# Shaping a minibinder for a Herbaspirillum PAAR protein

The target is a PAAR domain-containing protein from Herbaspirillum, and the sequence used here may be a single domain of it. The binding site consists mostly of loops, along with a short strand near the C-terminus.

Target sequence: MPRAIIRLDDPTSHGGVVQEGFANVKLYGKAMAGVGHRGYCPQCRCEFVILAGEETYEYLGRKAAVEGMLTSCGAVLIATQHLAKITPTPKQA

Starting minibinder, 86 residues: GEEEEVQELMEIVNVFVALLLGAGGANEDIAERFHLSPEVLALFNRMARSSSRFRRRFRRKEREAVRRDPRSERNFDKLRRRIFLQ

Here is the predicted structure of the unmutated complex.
């Protein structure tokens, strides 16, 4: 299943928001986000870190984050754009 | 206008390049796993025909990426064919 690329300002399932992204890689004016980029979660009252991304798609040492990936507070990332997507790398045959 | 549309499309090309170069040279399926909506592809097709500015920026980006990693050329060719309907 293709999954949409996550960007700066995208929401989480906890009502949180992604607050960091790659400075030089944008999609419709918003920076692409990856593993290790941070945001804030009002439900958990904490800063979160993006924990997972697409295994083979990496930029500057960080895997690209896609919709459905987990944050450190247990939320899932929700994409606000669906024009560009990545098919996940198969885990098992 | 034209410049805004070219900028939006080149941002998508820049994402593709970033993912392609970051994935390493052995990944033959990058272009196939990078999906564009029909709306975006139609805009790419129109601008490829109508905008010399877009064609120049796309070709420049392709040359730069292939210089950094010649193994990226096949994935670029796949993307170029979709965009230019060639």
């Amino acid at each position: 299943m293709p999954r949409a690329i996550i960007r700066l300002d995208d929401p989480t399932s906890h009502g949180g928001v992604v607050q960091e992204g790659f400075a030089n890689v944008k999609l419709y004016g918003k920076a692409m986000a990856g593993v290790g980029h941070r945001g804030y979660c009002p439900q958990c009252r904490c800063e979160f870190v993006i924990l997972a991304g697409e295994e083979t798609y990496e930029y500057l040492g960080r895997k690209a984050a896609v919709e459905g990936m987990l944050t450190s507070c247990g939320a899932v990332l929700i994409a606000t754009q669906h024009l560009a997507k990545i098919t996940p790398t198969p885990k098992q045959a | 206008g034209e410049e805004e549309e070219v900028q939006e499309l080149m941002e998508i090309v820049n994402v593709f390049v970033a993912l392609l170069l970051g994935a390493g040279g052995a990944n033959e399926d990058i272009a196939e796993r990078f999906h564009l909506s029909p709306e975006v592809l139609a805009l790419f097709n129109r601008m490829a025909r109508s905008s010399s500015r877009f064609r120049r920026r796309f070709r420049r980006k392709e040359r730069e990426a292939v210089r950094r990693d010649p193994r990226s050329e096949r994935n670029f060719d796949k993307l170029r064919r979709r965009i230019f309907l060639q």

All structures and outcomes described here are computed predictions, and none comes from an experiment.

At the start, the binder's first helix lies against the target's Val25–Gly29 loop and reaches its Tyr57 and Tyr59. A binder loop and short strand then follow the target's Leu83–Thr89 stretch, and the second helix meets target Leu83. Mutations are always in the binder, and each mutant is built from and compared with the current lead, the best design so far.

## The first helix and the target's Val25–Gly29 loop

The first mutant pairs Ile12→Val with Ala23→Leu, and predicted binding is essentially unchanged, so the starting design remains the current lead. Binder Ile12 rests against target Leu27 and Tyr28, while the shorter valine keeps only Tyr28. Further along the helix, position 23 merely grazes target Thr56 and Glu58 with either side chain.

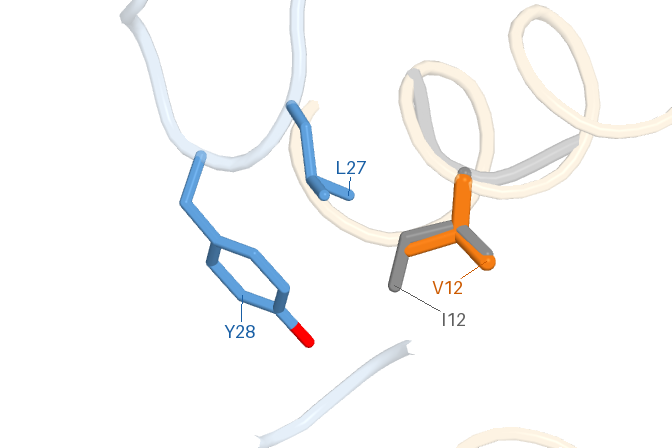
Ile12→Val, with the old side chain in gray, the new one in orange, and target Leu27 and Tyr28 in blue. The close-ups each come from a single predicted structure, whose polar contacts are dashed; the discussion ignores those that don't recur across predictions.

Val15→Lys sharply reduces predicted binding. The valine sits against target Val25, whereas the lysine mutant cannot be placed on the target with confidence. A long, charged side chain probably fits poorly in this largely hydrophobic patch.

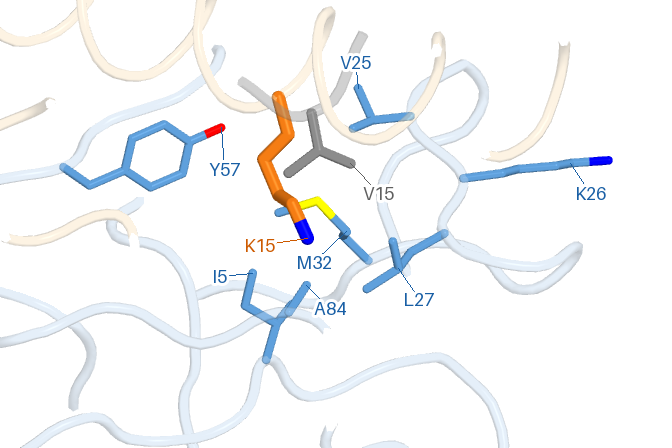
Val15→Lys among target residues including Val25, Leu27 and Met32.

With Glu11→Asp, predicted binding is reduced. The glutamate lies along target Lys26 and hydrogen-bonds to the backbone of target Tyr28 and Gly29. Aspartate keeps the Lys26 contact but loses those bonds. It has the same charge and is one carbon shorter, which suggests that reach matters here.

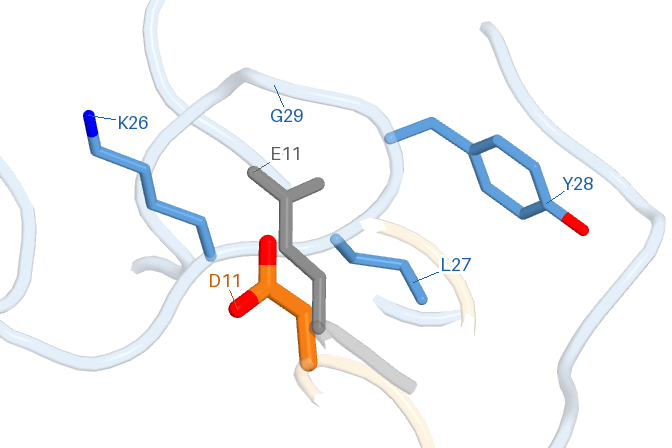
Glu11→Asp beside the target's Lys26–Gly29 segment.

Glu8→Arg improves predicted binding, and this mutant becomes the current lead. Both side chains lean on target Tyr28. Arginine's flat, positively charged tip may suit the aromatic ring better than a carboxylate does, though no new contact appears.

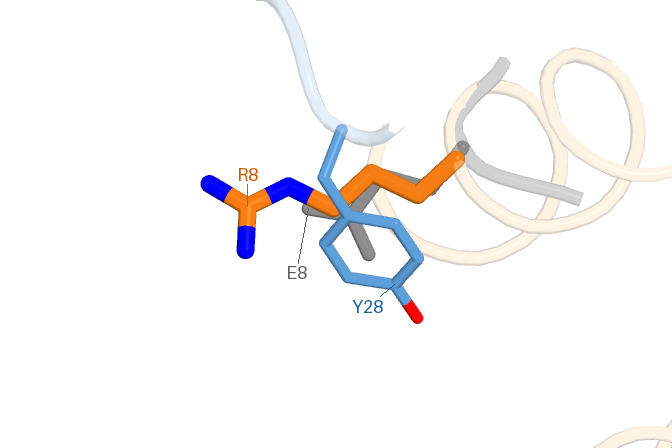
Glu8→Arg next to target Tyr28.

## The binder's loop and strand, and the helix beside them

Combining Ile30→Phe and Ser37→Ala improves predicted binding, and both are carried forward. These loop positions flank the binder's strand. Phenylalanine stays against target Tyr57, although the backbone hydrogen bond made by isoleucine drops out. Alanine preserves serine's packing and backbone pairing with target Leu83, while binder Phe34 and His35 gain contact with target Ile86. Aromatic packing or a better-seated strand could explain the gain, but neither mutation can be credited alone.

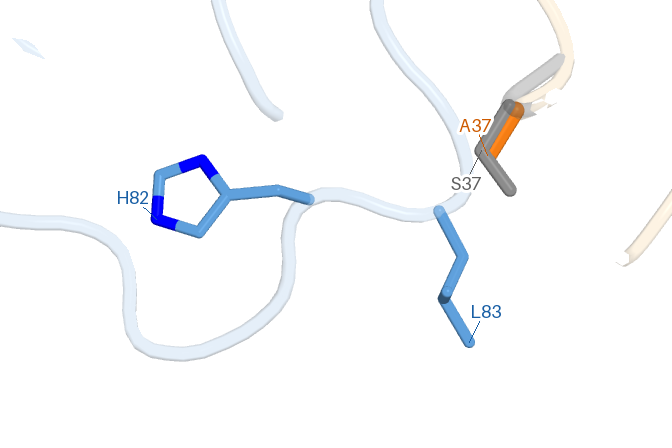
Ser37→Ala with target His82 and Leu83.

Leu36→Ile and Asp69→Asn together yield improved predicted binding and join the current lead. Strand position 36 only brushes the target before and after, and loop position 69 has no lasting contact. Elsewhere, hydrogen bonds return between binder Phe30 and target Tyr57 and between binder Arg33 and target Thr89, while some strand packing is lost. The benefit may be indirect, as the mutated residues' own contacts do not explain it.

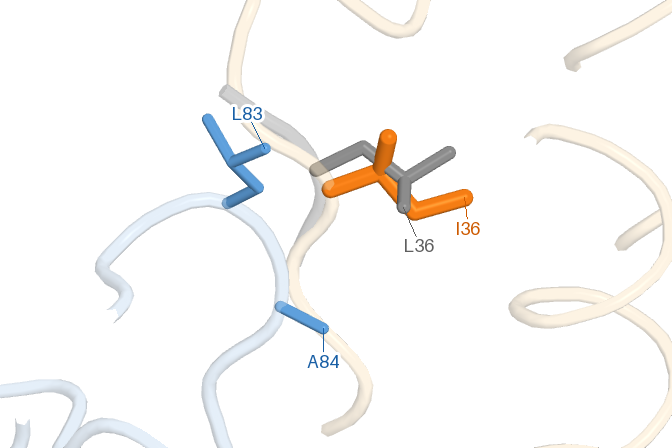
Leu36→Ile near target Leu83 and Ala84.

When Glu11→Asp is paired with Phe30→Val, predicted binding is greatly reduced. Aspartate again misses the backbone of target Tyr28 and Gly29. Valine still touches target Tyr57, but without the backbone hydrogen bond. Aspartate was already unfavorable alone, and losing the ring at position 30 may add to the cost.

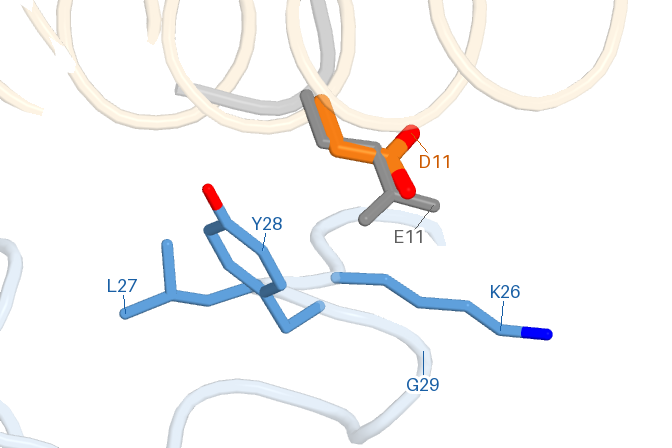
Glu11→Asp facing target Lys26, Tyr28 and Gly29.

Phe30→Ile plus Arg33→Trp brings a large reduction in predicted binding. From the binder's loop, Arg33 forms a salt bridge with target Glu54 and hydrogen-bonds to target Thr56, Thr89 and the Thr87 backbone. Tryptophan retains the packing and main-chain pairing and reaches target Pro90, but gives up the side-chain polar network. That loss is a likely cause, though position 30 also loses its backbone bond to target Tyr57.

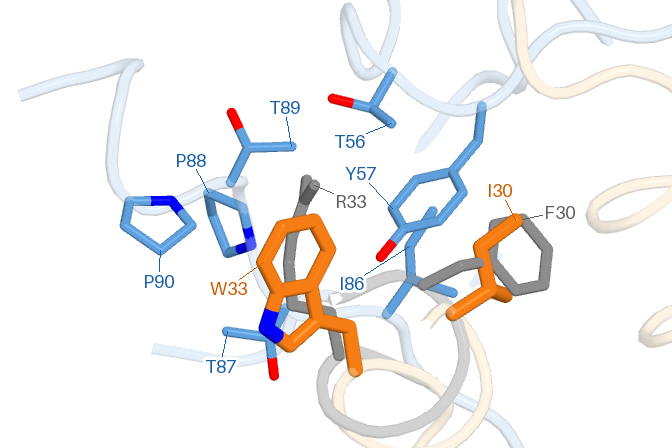
Arg33→Trp and Phe30→Ile with target Thr56, Tyr57 and Ile86–Pro90.

The mutant carrying Gly22→Asn and Phe30→Ile shows reduced predicted binding. In the first helix, glycine scarcely meets target Glu58, whereas asparagine settles against target Tyr59. Nearby, binder Leu19 trades target Met32 and Glu58 for Ile86. Isoleucine keeps contact with target Tyr57 but lacks the backbone bond, so either mutation could be responsible.

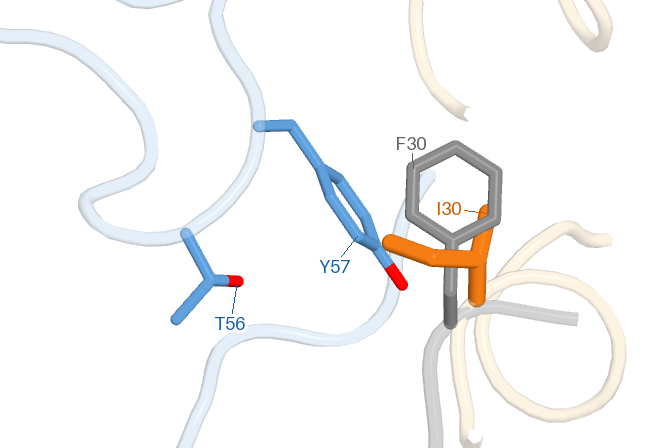
Phe30→Ile beside target Thr56 and Tyr57.

Introducing Phe30→Ser and Arg33→Leu strongly reduces predicted binding. Serine keeps both the packing and the backbone bond with target Tyr57. Leucine, like tryptophan, packs and pairs with target Thr87 but cannot replace arginine's salt bridge or side-chain hydrogen bonds. This points toward Arg33's polar contacts, although the smaller residue at position 30 may contribute.

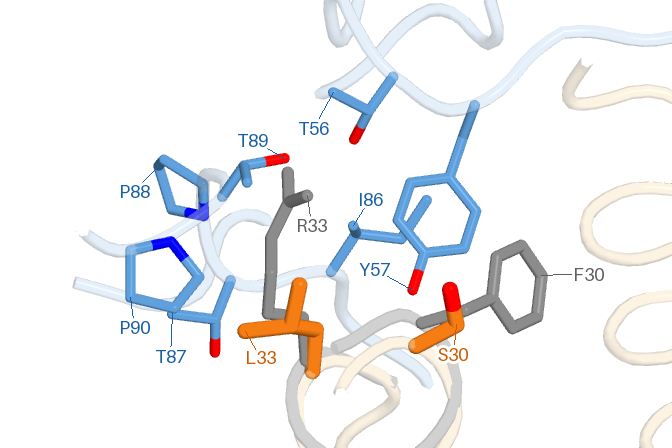
Arg33→Leu and Phe30→Ser amid target Thr56, Tyr57, Thr87 and Thr89.

## Helix positions facing target Tyr28

After Glu11→Lys, predicted binding is severely reduced. No reliable bound arrangement emerges, so the lysine's contacts are unknown. Its side chain cannot accept hydrogen bonds from the target backbone as glutamate's can, and it may also be repelled by target Lys26.

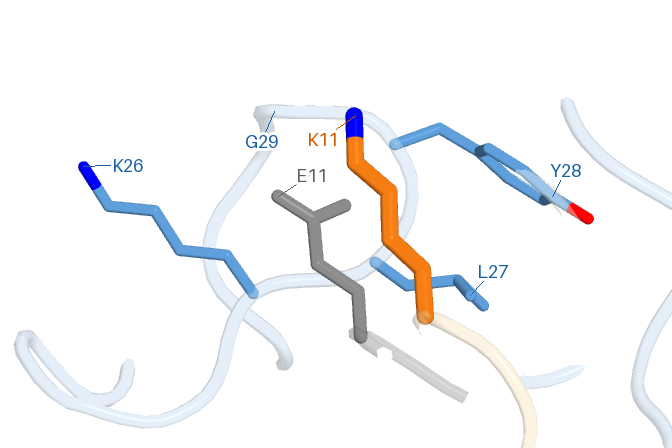
Glu11→Lys alongside target Lys26, Leu27, Tyr28 and Gly29.

Ile12→Thr leaves predicted binding about the same and is not adopted. Isoleucine's contact with target Tyr28 fades to a glancing approach to Leu27 and Tyr28. Together with the earlier valine mutant, this suggests that close packing here contributes little.

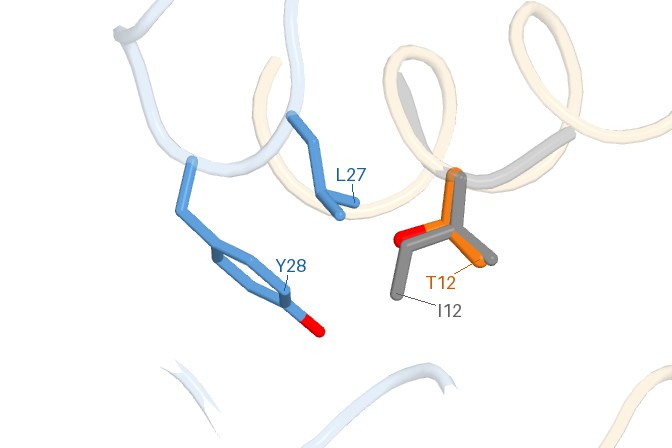
Ile12→Thr near target Leu27 and Tyr28.

## The second helix and the wider interface

Val40→Ala with Asn75→Glu improves predicted binding, giving a new current lead. In the second helix, alanine maintains valine's contact with target Leu83, which binder Glu39 now also reaches. Binder His35 regains target Pro2. The smaller side chain may let the helix settle closer, but position 75 in the fourth helix could also matter, despite making no stable target contact in either form.

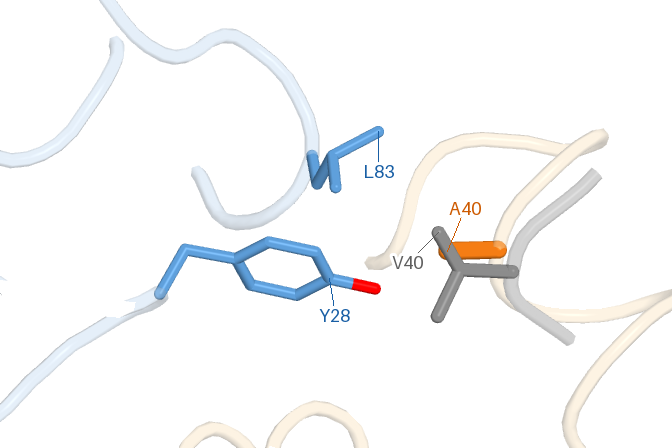
Val40→Ala with target Tyr28 and Leu83.

Ala18→Leu and Ala40→Ile together reduce predicted binding. Leucine touches target Val25 and Tyr59 just as alanine does, and isoleucine adds target Tyr28 to the Leu83 contact. However, binder Val15 shifts from target Val25 to Met32, and binder Leu19 exchanges target Met32 and Glu58 for Ile86. Extra bulk at one or both sites seems to displace the first helix.

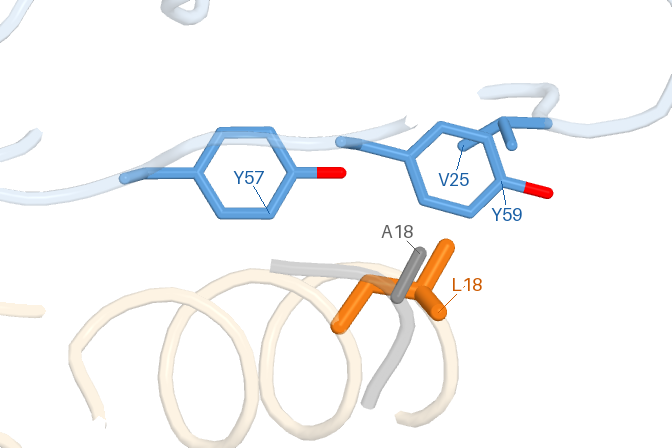
Ala18→Leu among target Val25, Tyr57 and Tyr59.

For Glu11→Val combined with Glu39→Trp, predicted binding is much reduced. Valine meets target Leu27 in place of Lys26 and cannot make glutamate's hydrogen bonds, and binder Val15 loses target Val25. Tryptophan keeps position 39 against target Leu83. The earlier single mutations make position 11 the likelier cause.

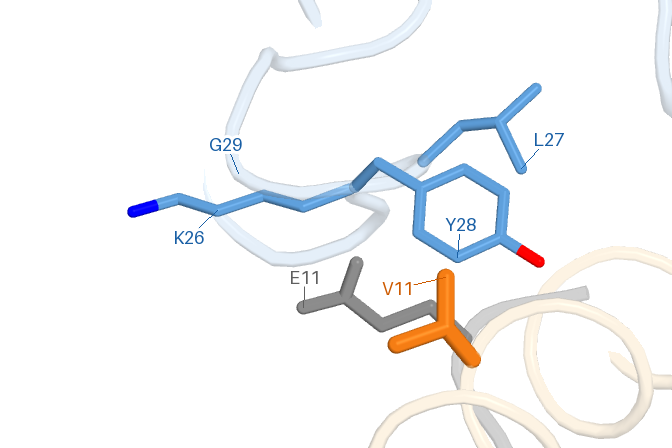
Glu11→Val beside the target's Lys26–Gly29 segment.

Pairing Glu11→Val with His35→Leu also reduces predicted binding steeply. In the strand, leucine preserves histidine's contacts with target Pro2 and Lys85, including the backbone pairing with Lys85. Valine lies against target Leu27 and Tyr28, but the hydrogen bonds to that loop are gone. Hydrophobic contact appears a poor substitute for them, though a cost from leucine cannot be excluded.

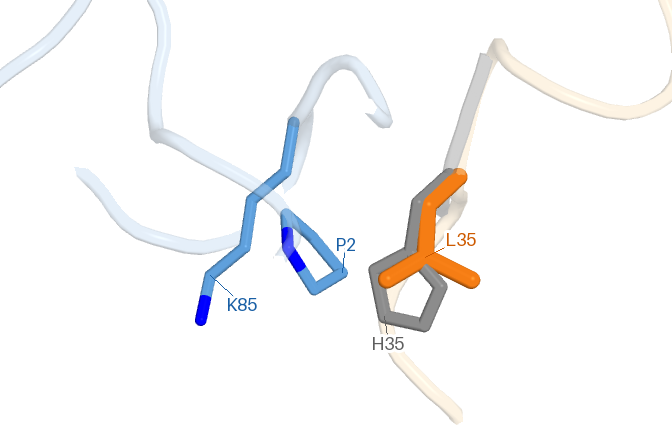
His35→Leu with target Pro2 and Lys85.

With Arg8→Lys and Phe34→Tyr, predicted binding is reduced. Lysine still rests on target Tyr28, and either ring at strand position 34 only skims target Ile5, Tyr57, Ala84 and Lys85. The contacts offer no explanation for the decline.

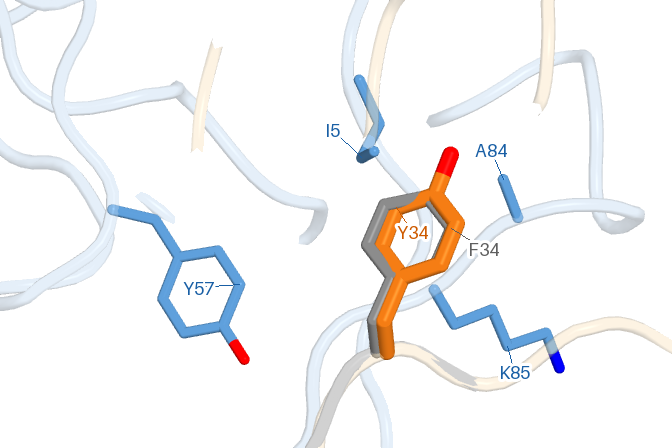
Phe34→Tyr near target Ile5, Tyr57, Ala84 and Lys85.

## The whole interface

The best design overall carries Glu8→Arg, Ile30→Phe, Leu36→Ile, Ser37→Ala, Val40→Ala, Asp69→Asn and Asn75→Glu. Its predicted binding is greatly improved over the start, and its interface is modelled with confidence.

Final sequence: GEEEEVQRLMEIVNVFVALLLGAGGANEDFAERFHIAPEALALFNRMARSSSRFRRRFRRKEREAVRRNPRSEREFDKLRRRIFLQ

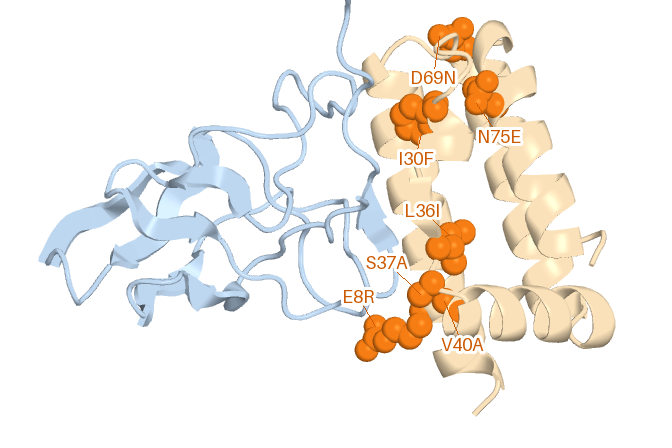
The final complex, with the target in pale blue, the binder in pale orange, and side chains that differ from the start as orange spheres.

Against this target, the predictions favor well-placed polar side chains on either side of a compact hydrophobic face. Binder position 11 calls for glutamate, long enough to reach the backbone of target Tyr28 and Gly29. Position 33 appears to need arginine for target Glu54 and the nearby threonines, although it was only changed alongside position 30. Between them, binder Val15, Ala18 and Leu19 cover the patch formed by target Val25, Met32, Tyr57 and Tyr59.

The predictions also prefer arginine at binder position 8, beside target Tyr28. Paired mutations give more tentative support to binder Phe30 against target Tyr57 and to small residues at positions 37 and 40 around target Leu83. The favored design keeps the backbone of binder residues 33, 35 and 37 paired with target Thr87, Lys85 and Leu83, while position 12 tolerates smaller side chains. The changes to avoid are lysine at 15, a shorter, hydrophobic or positive residue at 11, and probably hydrophobic replacements at 33 or added bulk at 18 and 40 together.